The target is a bacteriocin immunity protein from Leuconostoc, or possibly one domain of it. The site is a patch of helical surface and adjoining loops, and the binder is a 121-residue nanobody (VHH).

Target sequence: MEKEQLLAALMAFKDGEINEQQIVDHACISIKENVNANKVQKEVVRDLRGLLIKQTLSENGLLLWRQLENPDISIPGRFFLGL

Starting nanobody: QVQLVESGGGLVQAGGSLRLSCAASGFTVSTYAMRWYRQAPGKEREWVAAIDLIDGDLYYADSVKGRFTISRDNAKNTVYLQMNSLKPEDTAVYYCNVLTYRPRYGVREYWGQGTQVTVSA

Here is the predicted structure of the unmutated complex.
Amino acid sequence: MEKEQLLAALMAFKDGEINEQQIVDHACISIKENVNANKVQKEVVRDLRGLLIKQTLSENGLLLWRQLENPDISIPGRFFLGL
Amino acid sequence: QVQLVESGGGLVQAGGSLRLSCAASGFTVSTYAMRWYRQAPGKEREWVAAIDLIDGDLYYADSVKGRFTISRDNAKNTVYLQMNSLKPEDTAVYYCNVLTYRPRYGVREYWGQGTQVTVSA
């Protein structure tokens, strides 16, 4: 995702939980400080996935996570990604 | 066809240890996490621990931190729960849970059949 597109998606985030807003606010700051946009995007996806795993991700947080993660890729026969 | 098979449960004295295993097979979609839950008699099922399958991050409930350790064996498609310093309060059926995500179908969970852990005083 391009830097401007990523920033627009992050700045549009509303009505989430406090922890979700903190993740988004940190990401926006990082982009404005010229941290690599792909790195920032991966970190946001990781942090939101952590909330999903702990069952504390809101519906709006899930929508943002879906927007940043991109299309599902089915991988037959494999259980553990990256193993 | 997705299968999750827990094993390693049993009877142990307080202060003892057990290692639970969750072997997974038949997954054809991206998996994001494997989680352990437990359910004691007369109580609601509660989350115990999780591993993020993408980056390896580990998560624990406060009640088990420092006593339980989750790990994985890539060659066997298996996740383990090492349970040390067991207490009678840890007595429960332990369940393995896998999270998947597909854009069209959303978040999906798959459950194992459970394995009984009994800790005697």

Each chain is numbered sequentially, without an antibody numbering scheme, and all mutations are in the nanobody. Nothing here is measured: every structure and outcome comes from computational prediction. Each mutant is built on and compared with the working design, the best one so far.

What happens with T31I+I54Y? In CDR1, T31 hydrogen-bonds to the backbone of target F79, while I54 in CDR2 rests against target R49 and L81. The mutant is inferior by the score and has no reliable pose. Isoleucine lacks threonine's hydroxyl and tyrosine needs more room than isoleucine, so either could be responsible.

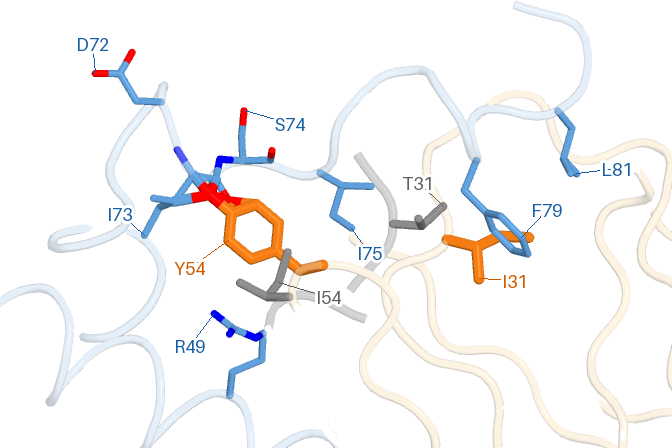
T31I+I54Y near target R49, F79 and L81, with old side chains gray, new ones orange and target residues blue. The close-ups each come from a single predicted structure, whose polar contacts are dashed; some don't hold up in repeat predictions, and the text doesn't count them.

How does A33V+I54W fare? A33 in CDR1 lies against target I53, and binder I54 touches target R49 and L81. By the score this pair is inferior. The model cannot place it with confidence. Both mutations enlarge a side chain already in contact, so crowding is a plausible cause.

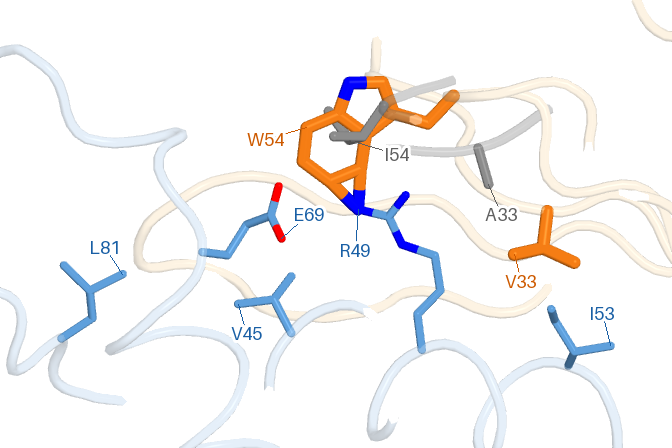
A33V+I54W with target R49, I53 and L81.

What does L53K+P103H do? Binder L53 in CDR2 contacts target F80, and P103 in CDR3 contacts target P71. The result is inferior by the score, with no dependable binding geometry. Lysine brings a charge to a nonpolar contact, and removing proline may loosen CDR3, but the two effects cannot be separated.

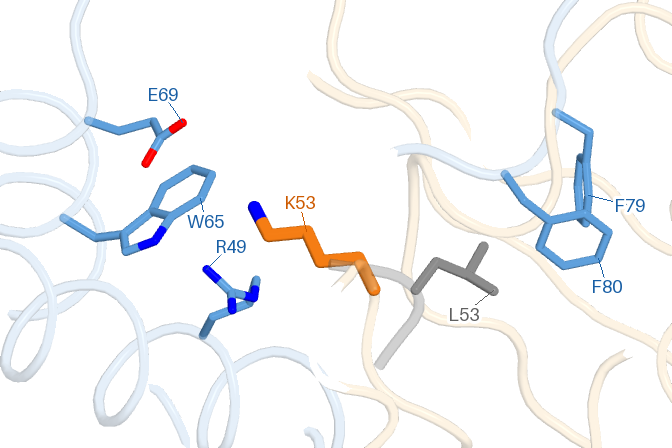
L53K laid onto the earlier pose, near target F79 and F80.

What about I54F+Y101F? Binder I54 sits on target R49 and L81, and Y101 in CDR3 leans on target W65 and R66. This mutant is inferior by the score, and its placement is uncertain. Every aromatic tried at 54 has now accompanied a setback, which suggests limited space, although a second mutation is always present, here the loss of a hydroxyl at 101.

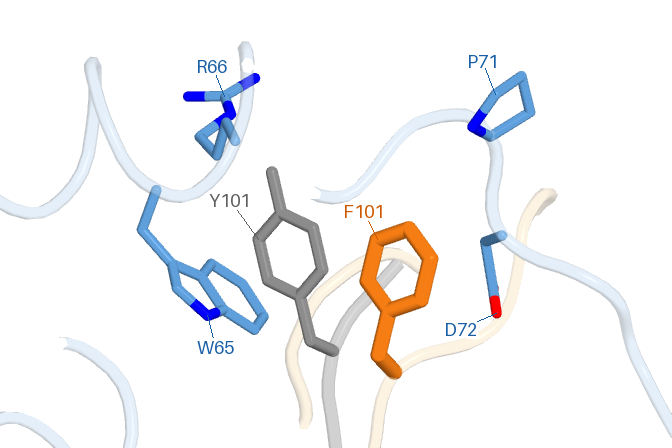
Y101F laid onto the earlier pose, near target W65 and R66.

How does L53I behave alone? The original leucine touches target F80. Its isomer is inferior by the score, and no trustworthy pose emerges. Size and hydrophobicity hardly change, so shape probably matters: isoleucine branches closer to the backbone, which may disturb CDR2.

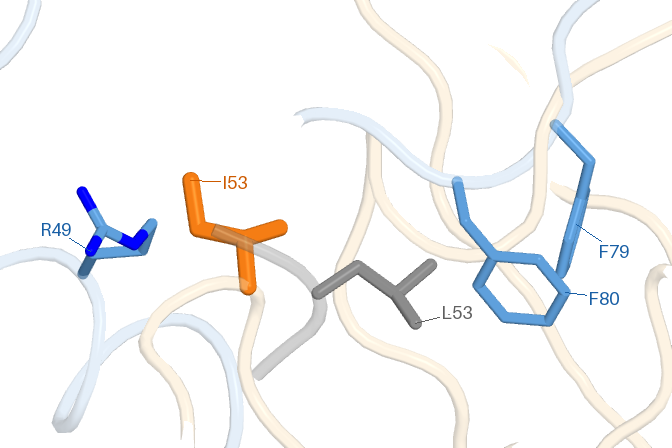
L53I laid onto the earlier pose, near target F79 and F80.

What comes of R102H+G106A? Neither of these CDR3 residues has a consistent contact with the target. The mutant is superior by the score and becomes the working design. A106 now touches target R66, while H102 still has no steady partner. Binder N74 loses target L83, and binder V107 loses target L52. The new methyl contact could help, as could removing a positive charge near an arginine-rich site, but neither is tested alone here.

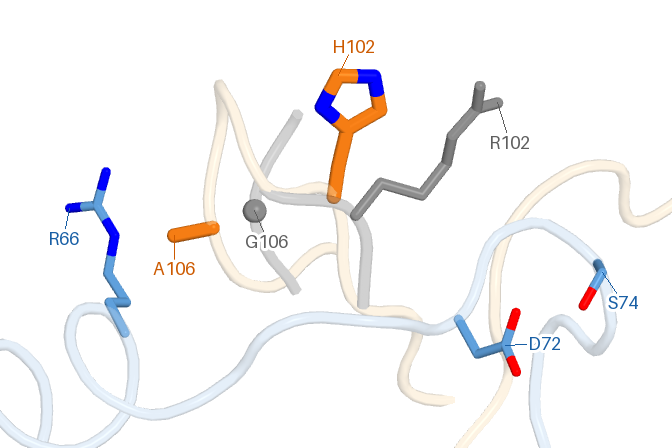
R102H+G106A with target R66, D72 and S74.

What is the effect of Y32R+D52M? Y32 in CDR1 lies on target R49 and W65. D52 in CDR2 touches target R49 and I53 and forms a salt bridge with that arginine. The pair is far inferior by the score and yields no credible pose. Electrostatics offers a likely reason, since R49 would lose an acidic partner and gain a positive neighbor.

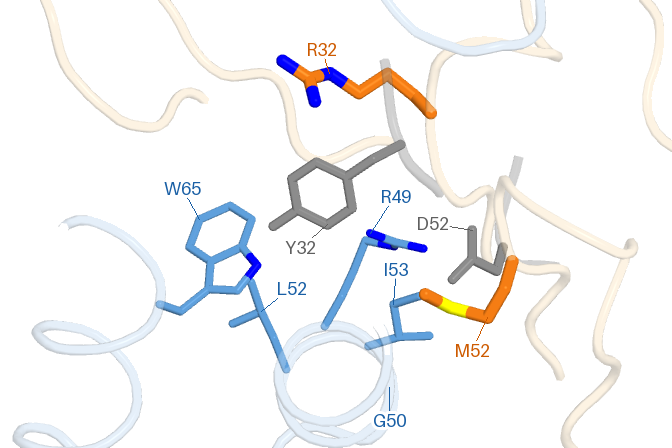
Y32R+D52M laid onto the earlier pose, near target R49, I53 and W65.

How does Y32F+R104Y compare? Y32 contacts target R49 and W65, whereas R104 in CDR3 has no lasting contact. By the score the mutant is superior, so both mutations are carried forward. F32 touches target R49, L52 and I53, and Y104 makes no steady contact at this stage. A ring without a hydroxyl may suit those nonpolar neighbors, though losing another arginine could also contribute.

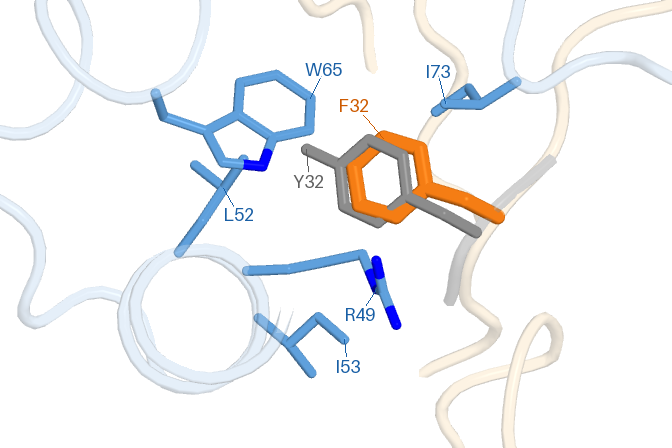
Y32F with target R49, L52, I53 and W65.

What follows from L53I+Y59V? Binder L53 no longer has a steady contact, while Y59 in CDR2 covers target I53 and K54. This combination is far inferior by the score, and the model finds no convincing placement. Valine probably cannot span what the ring covers, but L53I was unfavorable alone earlier and may share the blame.

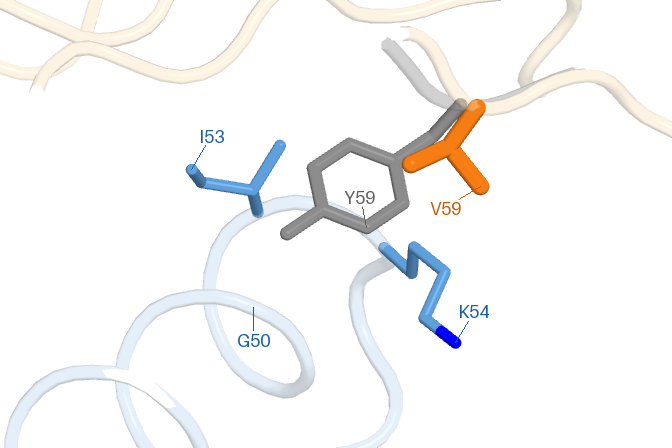
Y59V laid onto the earlier pose, near target G50, I53 and K54.

What does A50S change? A50 in CDR2 only grazes target I53. Serine here is inferior by the score. It grazes I53 in the same way, but binder framework residue W47 loses its contact with target K54. The added hydroxyl may unsettle the neighboring side chains, although the local contact explains little.

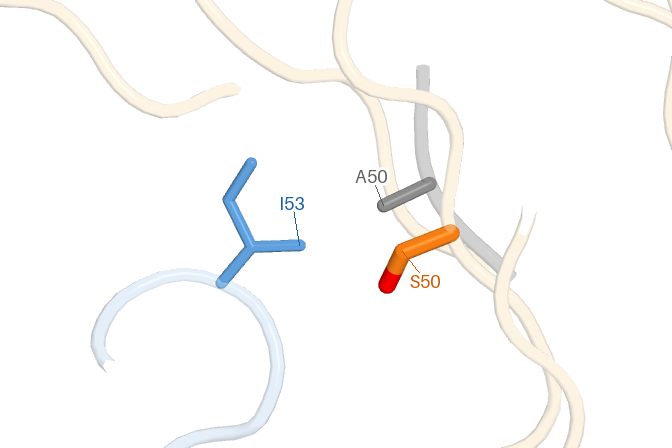
A50S beside target I53.

Where does D52N+Y101D lead? Binder D52 makes a salt bridge with target R49 and touches target I53, and Y101 now lies against target W65 and E69. The mutant is inferior by the score. In a shifted pose, N52 keeps only I53. D101 touches W65 and pairs with target R66, but also sits near the like charge of E69. Binder D57 gains a salt bridge with target R46, Y59 reaches target G50, and A106 leaves R66. The new charge pairs apparently do not make up for the lost bridge and ring and the possible repulsion.

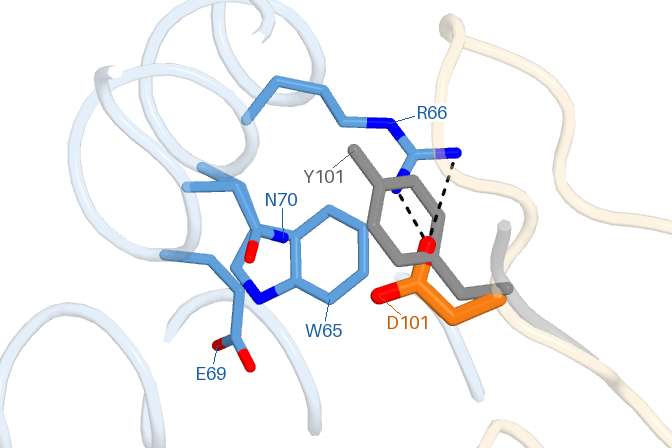
Y101D near target W65, R66 and E69, with the old binder laid onto the new pose.

How does V29G+D52Y turn out? V29 in CDR1 has no regular partner, while binder D52 touches target I53 and pairs with target R49. By the score, the mutant is far inferior. The binder moves, and G29 forms a backbone hydrogen bond with target G77. Y52 touches target R49, I53 and W65 and hydrogen-bonds to W65 and E69. Binder R35 and W47 gain hydrogen bonds to the target backbone, but F32 loses R49 and I53, and A33 loses I53. The new contacts seem a poor trade for the salt bridge and the CDR1 packing.

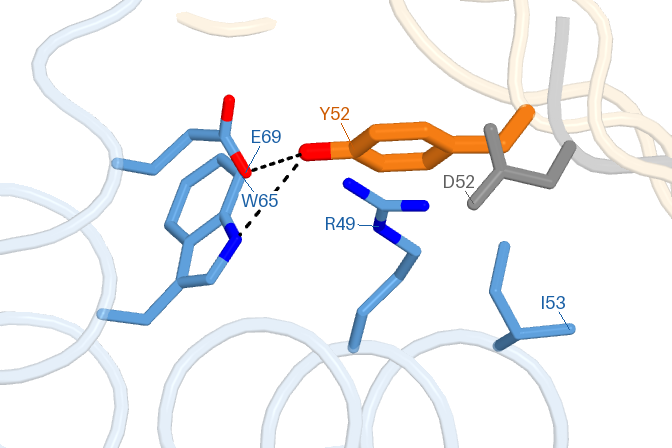
D52Y with target R49, I53, W65 and E69.

What happens with A33S+Y59P? Both original residues touch target I53, and Y59 also reaches target K54. The outcome is far inferior by the score, with no reliable pose. Serine adds polarity beside a hydrophobic residue, while proline removes the ring and may distort the binder's strand. Either could spoil the fit around I53.

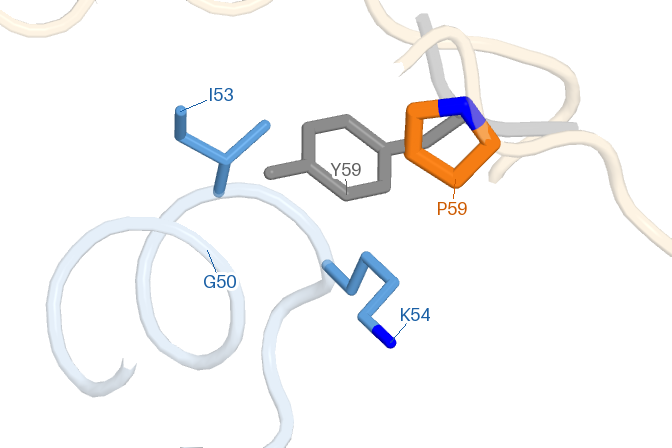
Y59P laid onto the earlier pose, near target G50, I53 and K54.

And F32D+A33F? F32 rests on target R49, L52 and I53, with A33 also against I53. This mutant proves far inferior by the score and cannot be placed confidently. Aspartate might pair with R49, but it is a poor match for the two nonpolar residues, and a ring at 33 may not fit where a methyl group does.

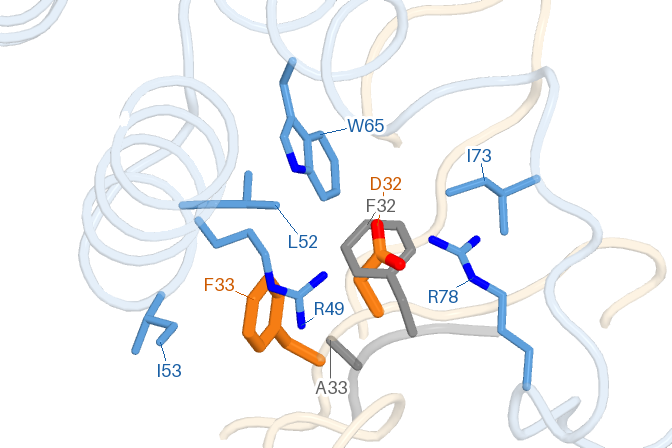
F32D+A33F with target R49, L52, I53 and W65.

What does L99F+P103D bring? In CDR3, L99 contacts target I53, and P103 now makes a backbone hydrogen bond to target R66. The pair is inferior by the score. The pose shifts, leaving F99 on target L52 and D103 without a steady contact. Y101 gains a hydrogen bond to target E69, but F32 loses I53 and A106 loses R66. Thinner coverage of both I53 and R66 is a likely cost.

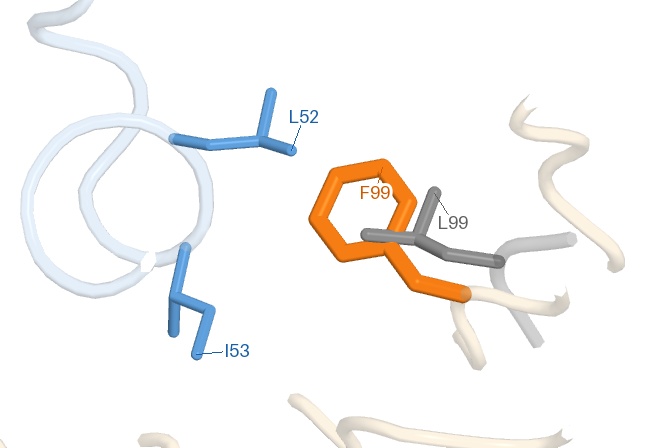
L99F with target L52 and I53.

How does F32W+P103K do? F32 contacts target R49, L52 and I53, and the P103 backbone bonds to target R66. By the score the result is far inferior, and no dependable pose is found. Tryptophan may be too large for the space, and lysine both removes proline's constraint and brings a positive charge toward R66.

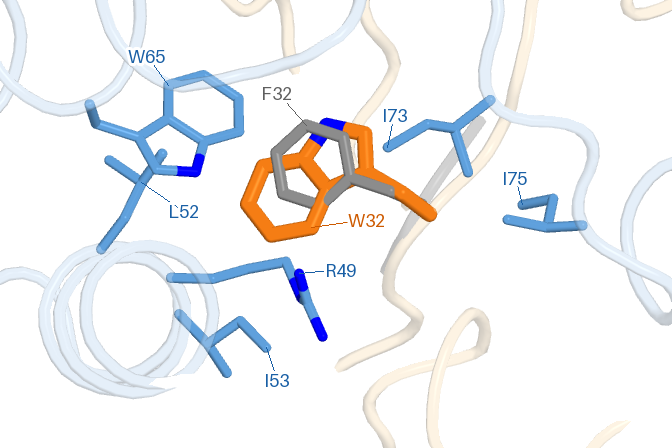
F32W with target R49, L52, I53 and W65.

What is the effect of A106G? A106 touches target R66, and this mutation restores the starting glycine. The mutant is superior by the score and takes over as the working design. The pose shifts, G106 only brushes R66, and binder V107 loses a contact with target W65. These losses do not explain the gain, but glycine's flexibility may let CDR3 settle, with Y101 and P103 now reaching target N70. The methyl is dispensable in this background, which hints that R102H drove the earlier improvement.

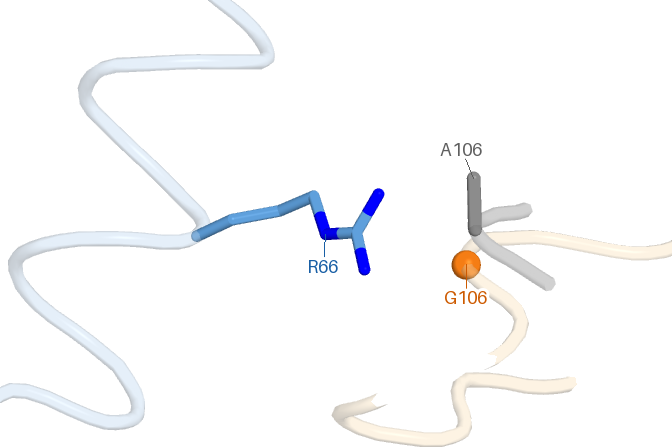
A106G beside target R66, with the old binder laid onto the new pose.

What about Y101I+P103S? Y101 touches target W65, R66 and E69 and hydrogen-bonds to target N70. P103 bonds to R66 through its backbone and rests on target N70 and I73. The mutant is inferior by the score. In an altered pose, I101 touches W65 and I73, S103 keeps only the backbone bond, and binder F32 and V107 gain W65. Both mutated positions lose N70, suggesting that the two rings fit this edge of the site better.

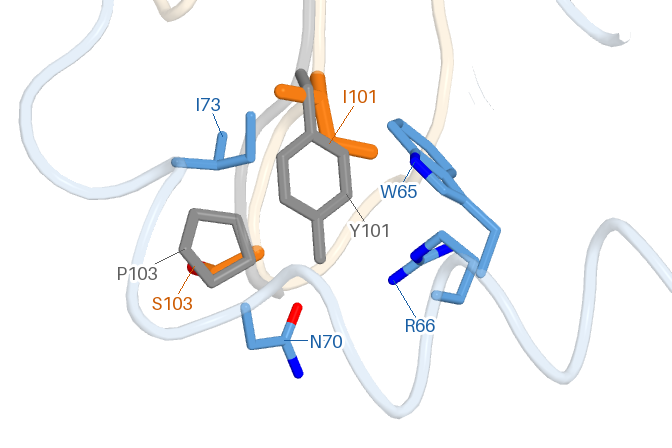
Y101I+P103S near target W65, R66, N70 and I73, with the old binder laid onto the new pose.

How does A50I fare? Binder A50 makes only glancing contact with target I53. Isoleucine is far inferior by the score. It has no steady target contact, the pose moves, and binder R35 loses its packing against target I53 while binder D55 loses that against target R46. Since serine is also unfavorable, this position seems to need a side chain that is both small and nonpolar, perhaps to leave its neighbors undisturbed.

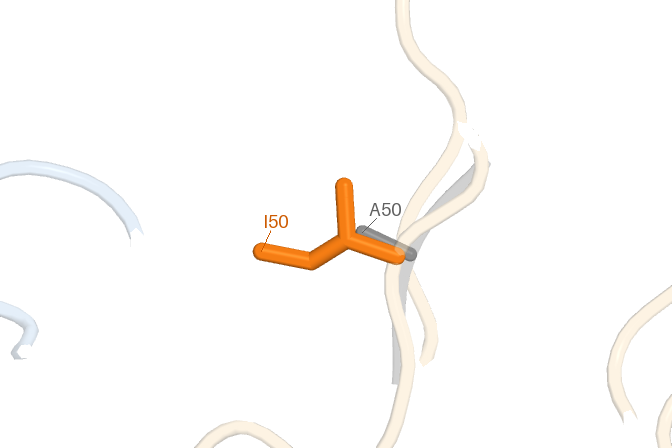
A50I, with the old binder laid onto the new pose and no target residue close enough to draw.

The best design overall carries Y32F+R102H+R104Y, with glycine restored at 106. It is far superior to the start by the score, and its predicted interface is moderately confident.

Final sequence: QVQLVESGGGLVQAGGSLRLSCAASGFTVSTFAMRWYRQAPGKEREWVAAIDLIDGDLYYADSVKGRFTISRDNAKNTVYLQMNSLKPEDTAVYYCNVLTYHPYYGVREYWGQGTQVTVSA

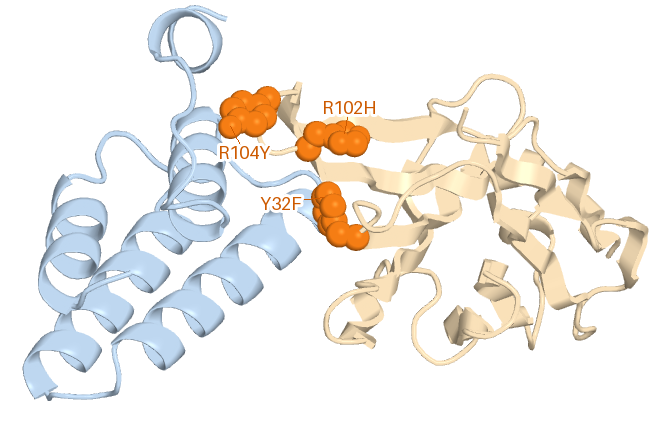
The final complex, with the target pale blue, the binder pale orange and side chains that differ from the start as orange spheres.

What, then, does this target want from a binder? The predictions favor close packing around target I53, supplied by binder F32, A33, R35, D52, Y59 and L99. They favor phenylalanine at 32, alanine at 33 and 50, a ring at 59, and aliphatic residues at 53, 54 and 99. Acidic D52 and D55 both pair with target R49. In the framework, R35 hydrogen-bonds to the backbone of target I53, Y37 bonds to target Q55, and W47 rests on target K54.

In CDR3, the predictions favor Y101 and P103 against the target surface from W65 to I73, with Y104 also touching I73, histidine at 102 and glycine at 106. They disfavor losing the acid at 52, adding positive charge near the target's arginines, putting aromatics at 54 and enlarging the small residues beside target I53. Most of these preferences come from paired mutations, and only those for leucine at 53, alanine at 50 and glycine at 106 rest on single changes.